User: The target is carnitine transport ATP-binding protein OpuCA.

Target sequence: MTNLLELKNISKSYKNKQVLVDINVTIESGEIISLLGPSGCGKTTLLNIILGLTEQTGGQLLYNGQDISKKSMQERGFNIVFQDFALFPHLNAYDNIVYGLKNKNKQMSKEDVQEYIDFLELTPHLQKKIHELSGGQKQRVSIARTLVMQPNILLLDEPLSALDGVIKESIKERIKSIAREFNLTTIIVTHDPEEALTLSDKVLIINEGTVAQFGTPHEIVAAPKNSFIEDFILKQLHIKRNNIYQLFGETYA

Starting nanobody: QVQLVESGGGLVQAGGSLRLSCTASGRTSLITEIAWFRQAPGKERDRVSAIFTRDGGTWYHDSVKGRFTISRDNAKNTVYLQMNSLKPEDTAVYYCAARAFRSRGRGGEFNYWGQGTQVTVSS

In silico complex, binder last:
């Protein structure tokens, strides 16, 4: 697979504070990447640079080897699903899904739209108003609205934070299925290490504006780069695992 | 529903170049991948290169990496395979194939195939 998105020496400063320092990241086509880190670490700034909402102070942002630093958000074709889904409450589910198709030069046949609807199991809900949908149904409508616009990269902002545990697992599998079926590079912003490590092909951990570690879930768990990774991620996971084992009469040493 | 037409095959000396073209028509909005396969006499059909329609990402088999370049002209719905530094081992029928997103059925399979174009590399 080719390198799809490359952040080379990305930095960002606001007047008197440097928020990102020398970020170097390579994302391959079709990968699911989670962006993880403590509050205030620079995650939102990095997300906005990738989207084109904020210009980096230094470095290069390459897409398929071409510098896109000057391209607008619309020209990049990266789409985000926000934590609150941002659905139009006065439109039904179908009208939300096709909203962008009506307002753009992009055309898609009704039959093609239906394929996305079927994939996301939304057919019985199309005529429902947004307030009649479950949280999981709202998320699927928001994803469908984004997918019919055929984004180059899908960004998900805290996609699991408002969901119950069983629904979370269903949505994790759906995100993986979307990425696989469309070869759709997906960047997920999350605060939960367990979600990041179980959902993603690679996890990008940011601390104090720098890359603390970037690697597969296995690499991060088996070979943590420093004490920050151990304290921020592994300690939480070990505590959860030990508590679960104690419930079943076993103890992890 | 999707038709693929290849062109550009022919006879070329070792070290030479050819450019194959694959034009897609019909219901193309759901195509997720266009790939070139090749089949030499007595061998299985192998994927040599692919381009992903959503992001323009590319893939190359190790045997052709650095010599072949896949590209796409979206305005013409055409995918190209630029084949440089050709070797006699590259002699095969080259097929254009496409994979389309489907909500039902067997995902991950190439569902549409061209008729193939012969590439012959003489020593």

Expert: All structures and binding effects here are computed, and none has been tested experimentally.

User: Numbering each chain sequentially, the first step changes binder leucine 30 to phenylalanine and aspartate 55 to tryptophan. In CDR1, Leu30 touches target Asp112, Glu115 and Tyr116. In CDR2, Asp55 touches target Leu4 and hydrogen-bonds to target Ser29 and, through its backbone, Tyr63 and Asn64. Would this variant be preferred?

Expert: No, the start is predicted to bind far better and remains the best design so far. The variant has no reliable placement, perhaps because one or both rings crowd the interface.

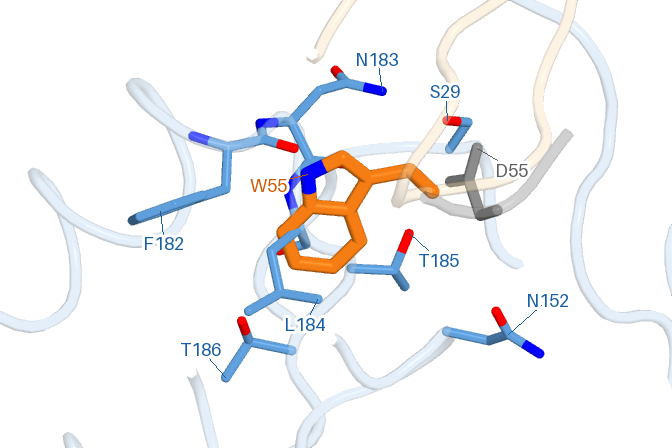
Aspartate 55 to tryptophan, overlaid on the earlier pose, with the old side chain gray, the new orange, and target residues including Ser29 and Leu184 blue. Throughout, dashed lines are the polar contacts of just the one model drawn; the text goes by what most predictions agree on, which may be fewer bonds.

User: Phe52 in CDR2 rests against target Met1 and Asn183. Will binding be less tight after phenylalanine 52 to arginine?

Expert: Yes, predicted binding weakens. Arginine keeps those neighbors and bonds to the backbone of target Ser29, but binder Arg27 and Phe101 lose some packing, which may outweigh that gain.

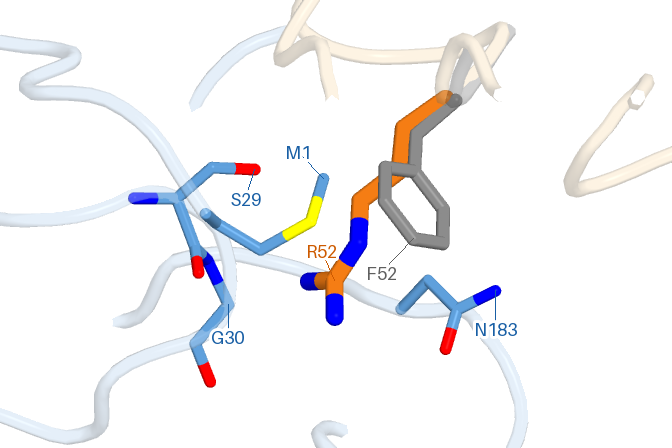
Phenylalanine 52 to arginine, with target Met1, Ser29 and Asn183.

User: Does phenylalanine 52 to tyrosine, with arginine 102 to leucine, cost anything? Arg102 in CDR3 only grazes target Glu115 and Glu181.

Expert: Yes, modeled binding drops. Leu102 grazes only Glu115, Tyr52 and binder Trp59 lose target Met1, and binder Thr58 loses its backbone pairing with target Thr2. A looser hold on the target's N-terminus may be responsible.

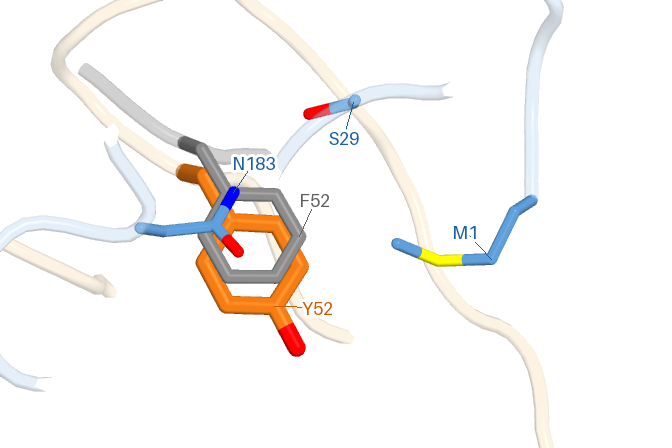
Phenylalanine 52 to tyrosine, with target Met1, Ser29 and Asn183.

User: Phe101 in CDR3 nestles among target Glu115, Tyr116, Phe119, Glu181 and Phe182. Would phenylalanine 101 to methionine be preferred?

Expert: No, the start is expected to bind far better. No convincing complex emerges, suggesting that a flexible chain cannot replace a ring in this aromatic pocket.

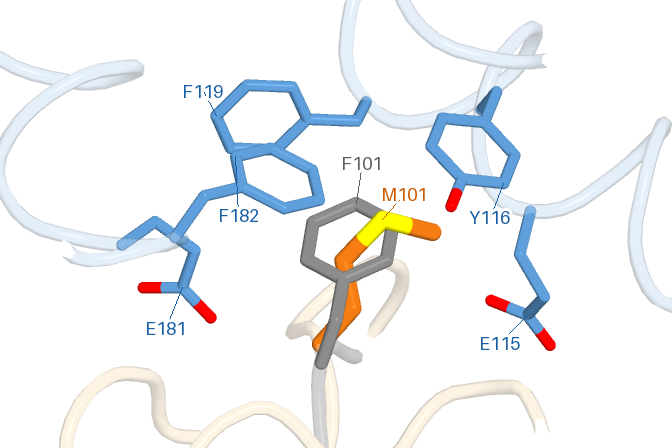
Phenylalanine 101 to methionine, with target Tyr116, Phe119 and Phe182.

User: In CDR1, Arg27 forms a salt bridge with target Asp112, and binder Ser29 hydrogen-bonds to it. Will arginine 27 to valine plus serine 29 to arginine loosen binding?

Expert: Yes, predicted binding is far weaker, with no dependable pose. Removing Asp112's polar partners may explain it, though neither substitution is isolated.

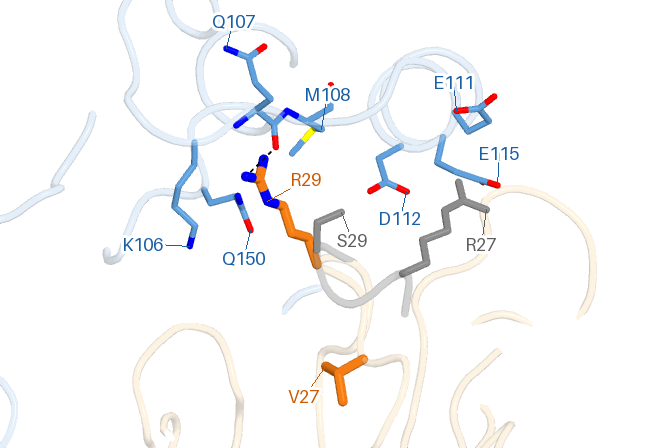
Arginine 27 to valine and serine 29 to arginine, with target Glu111, Asp112 and Gln150.

User: Does phenylalanine 52 to tyrosine, beside target Met1, cost anything alongside phenylalanine 101 to valine in the aromatic pocket?

Expert: Yes, the computed loss is large and the placement uncertain. Valine probably underfills the pocket, though Tyr52 may contribute.

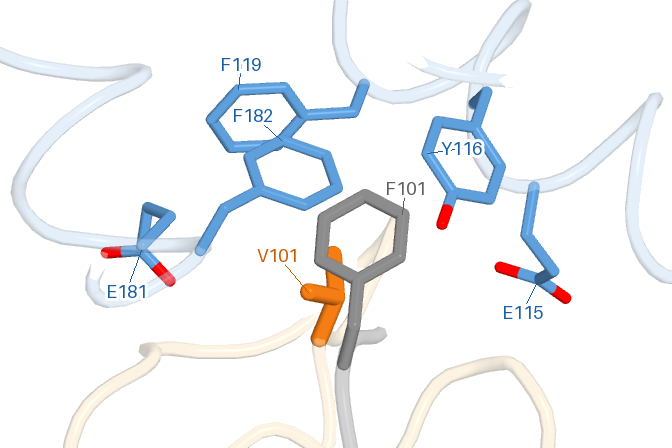
Phenylalanine 101 to valine, with target Tyr116, Phe119 and Phe182.

User: Would aspartate 55 to isoleucine, replacing the partner of target Ser29, be preferred?

Expert: No, the start is predicted to bind far better. The variant finds no clear fit, plausibly because isoleucine's side chain cannot hydrogen-bond.

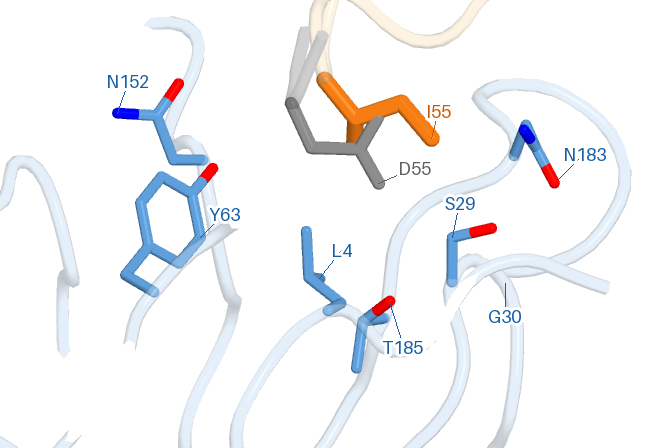
Aspartate 55 to isoleucine, with target Leu4, Ser29 and Tyr63.

User: Arg54 in CDR2 lies against target Gln150, Pro151, Phe182 and Leu184. Will arginine 54 to glutamate weaken binding?

Expert: Yes, greatly in the model, and the complex is poorly defined. A shorter, negative side chain may lose packing and suit this acidic face badly.

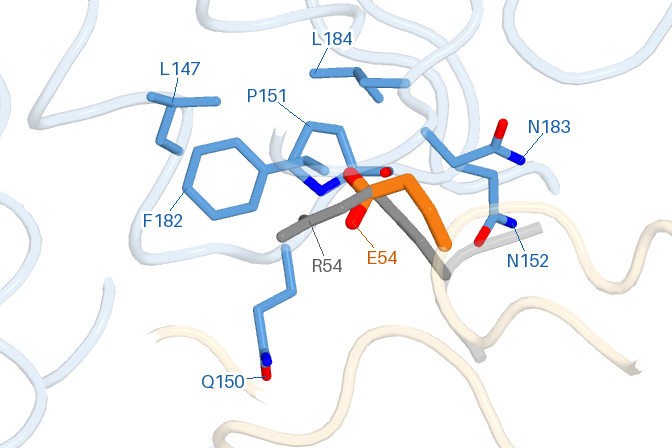
Arginine 54 to glutamate, overlaid on the earlier pose, with target Gln150, Phe182 and Leu184.

User: Does arginine 102 to histidine, at the fringe near target Glu115 and Glu181, cost anything?

Expert: No, predicted binding holds about level. Histidine brushes the same residues, so arginine's charge seems dispensable. Without a gain, the substitution is not kept.

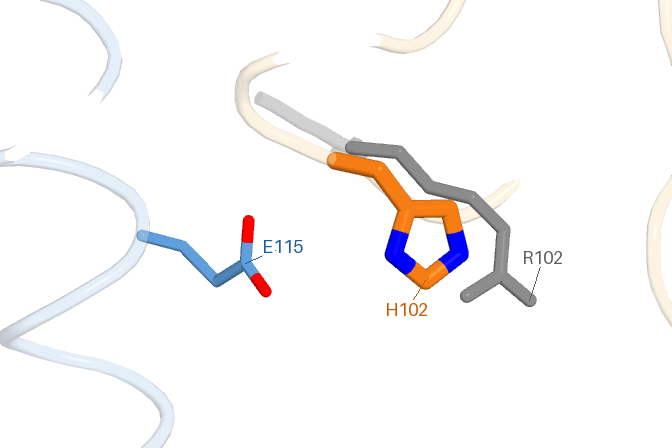
Arginine 102 to histidine, with target Glu115.

User: Would arginine 102 to asparagine, at that same fringe, be preferred?

Expert: No, neither is expected to bind better. Asparagine stays peripheral too, which may be why, and the start remains the best design so far.

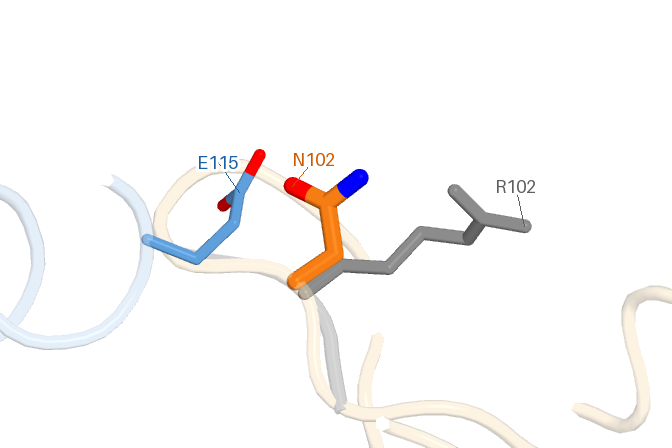
Arginine 102 to asparagine, with target Glu115.

User: Will binding be less tight after aspartate 55 to glutamate, beside target Leu4 and Ser29?

Expert: Yes, far less tight by prediction, with no trustworthy placement. The charge is unchanged, so the extra length is the likely problem.

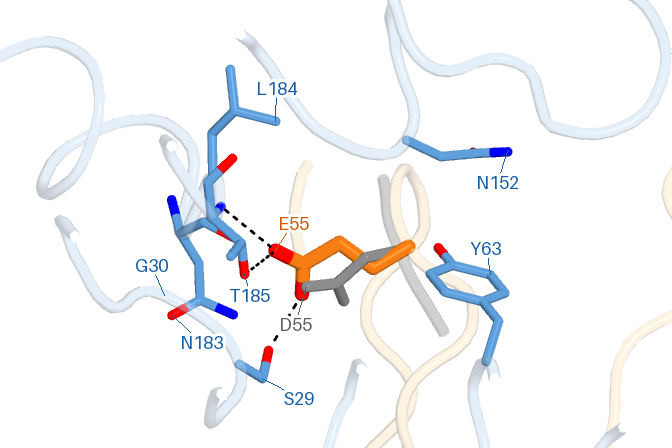
Aspartate 55 to glutamate, with target Ser29, Tyr63 and Leu184.

User: Does leucine 30 to tyrosine, against the target helix bearing Tyr116, cost anything together with the peripheral arginine 102 to lysine?

Expert: Yes, modeled binding falls sharply and the pose is unresolved. Since position 102 tolerates other polar residues, bulk at 30 is the likelier cause.

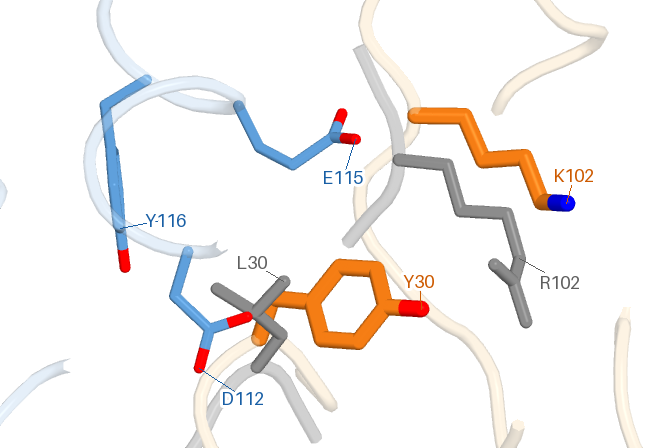
Leucine 30 to tyrosine and arginine 102 to lysine, with target Asp112, Glu115 and Tyr116.

User: Thr58 in CDR2 pairs backbone to backbone with target Thr2. Would threonine 58 to arginine be preferred?

Expert: Yes, it is predicted to bind better and becomes the best design so far. The pairing persists, and binder Arg102 gains a backbone hydrogen bond to target Glu181. The unchanged contacts at 58 do not explain the gain.

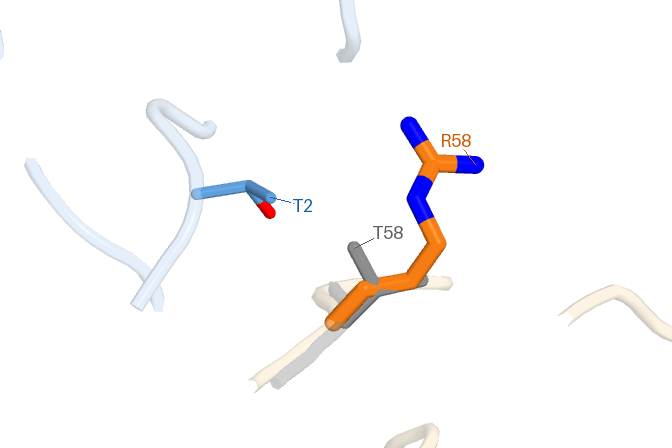
Threonine 58 to arginine, with target Thr2.

User: With that bond to target Glu181 in place, will arginine 102 to phenylalanine loosen binding?

Expert: Yes, computed binding weakens, so Arg102 stays. Phenylalanine only skims target Glu115 and the bond disappears, perhaps because the ring shifts the loop.

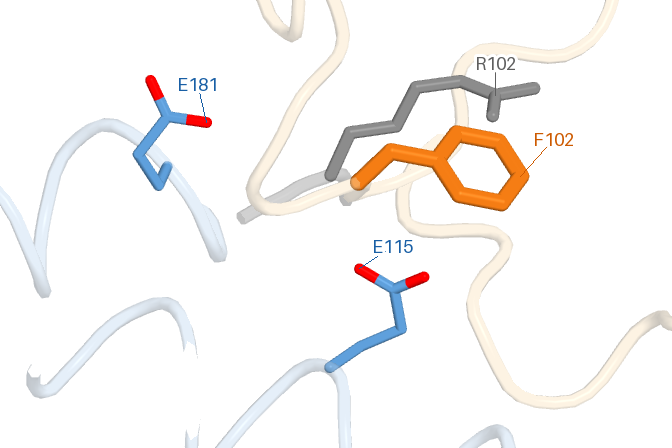
Arginine 102 to phenylalanine, with target Glu115 and Glu181.

User: Thr32 in CDR1 touches target Phe182, and Asp55 bonds to target Ser29. Does threonine 32 to valine plus aspartate 55 to threonine cost anything?

Expert: No, predicted binding improves, and both join Arg58 in the best design so far. Val32 still meets Phe182, while Thr55 keeps aspartate's contacts and adds target Leu184. Binder Arg99 now bonds to target Glu181 in place of Arg102. Better nonpolar packing may help, but neither substitution can be credited alone.

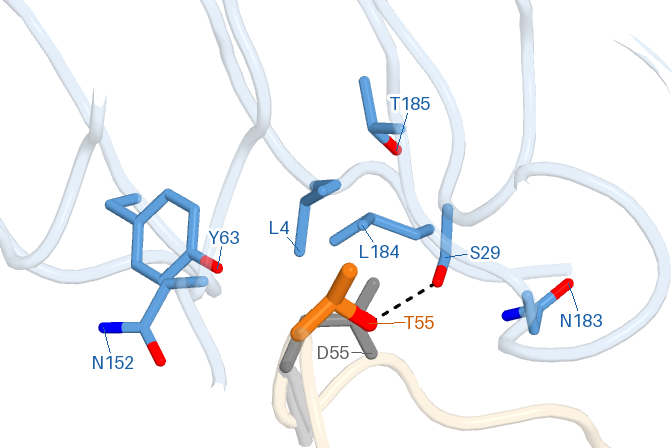
Aspartate 55 to threonine, with target Leu4, Ser29 and Leu184.

User: Arg58 pairs with target Thr2, and Gly107 in CDR3 hardly reaches target Glu181. Would arginine 58 to tryptophan plus glycine 107 to histidine be preferred?

Expert: No, the best design so far is expected to bind better. His107 hydrogen-bonds to target Arg180 and Glu181, but Trp58 leans on target Met1 and Thr2 without the backbone pairing, and Thr55 loses target Leu184. Those losses probably dominate.

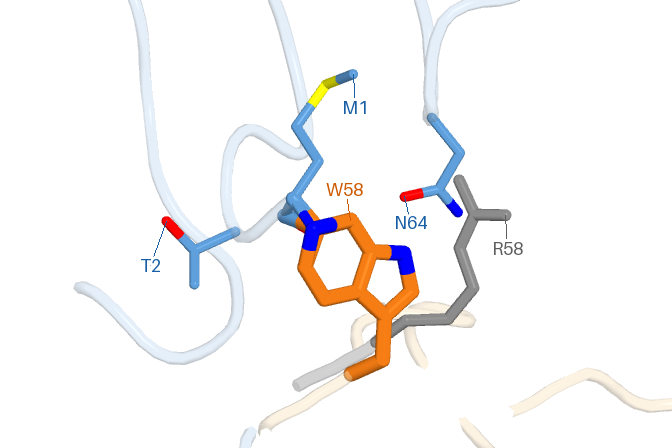
Arginine 58 to tryptophan, with target Met1, Thr2 and Asn64.

User: Will binding be less tight after phenylalanine 101 to tyrosine, in the aromatic pocket, plus glycine 107 to isoleucine, near target Glu181?

Expert: Yes, predicted binding is far weaker. Tyr101 loses target Tyr116, binder Ser103 loses packing against target Glu115 and Asp118, and Ile107 adds little contact. The hydroxyl may fit poorly, though this step does not isolate it.

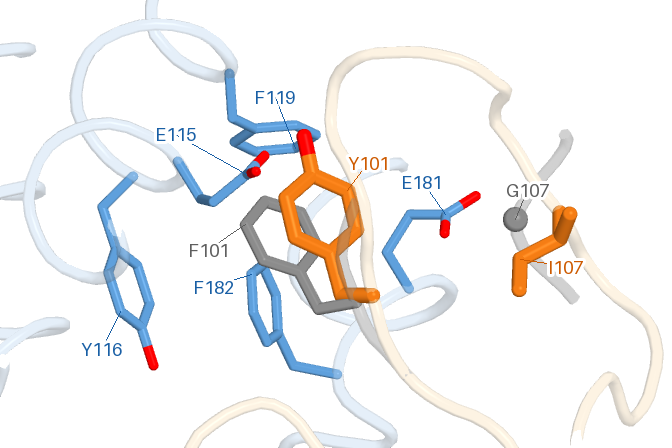
Phenylalanine 101 to tyrosine and glycine 107 to isoleucine, with target Tyr116, Phe119 and Glu181.

User: Which design is best overall?

Expert: The one combining threonine 32 to valine, aspartate 55 to threonine and threonine 58 to arginine. It is predicted to bind far better than the start, with a confidently modeled interface.

Final sequence: QVQLVESGGGLVQAGGSLRLSCTASGRTSLIVEIAWFRQAPGKERDRVSAIFTRTGGRWYHDSVKGRFTISRDNAKNTVYLQMNSLKPEDTAVYYCAARAFRSRGRGGEFNYWGQGTQVTVSS

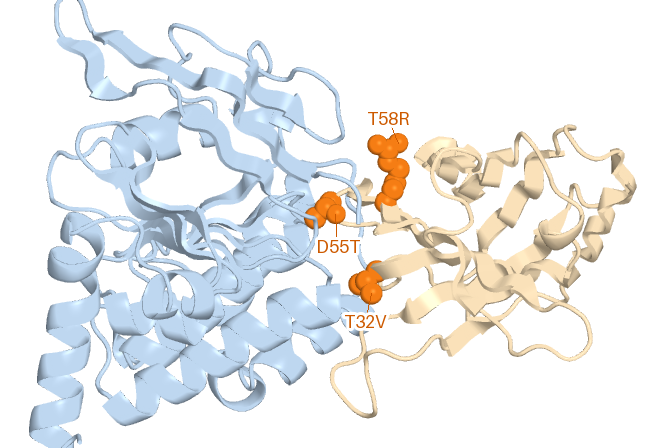
The final complex, with the target pale blue, the binder pale orange and the substituted side chains as orange spheres.

User: What does this target want from a binder?

Expert: The predictions favor phenylalanine at binder position 101, among target Tyr116, Phe119 and Phe182, with binder Leu30 and Arg54 nearby. They favor binder Arg27 and Ser29 as polar partners for target Asp112. Position 55 appears to need a short hydrogen-bonding side chain, with threonine doing best in company with Val32. Along the target's N-terminus, they favor Phe52 for packing and Arg58 with its backbone pairing intact, while position 102 tolerates histidine or asparagine in the starting design.

They argue against rings at 30, glutamate at 54, longer or purely nonpolar side chains at 55, phenylalanine at 102, and replacing Phe101 or Phe52, although the evidence at 27, 29, 30 and 32 comes only from paired substitutions.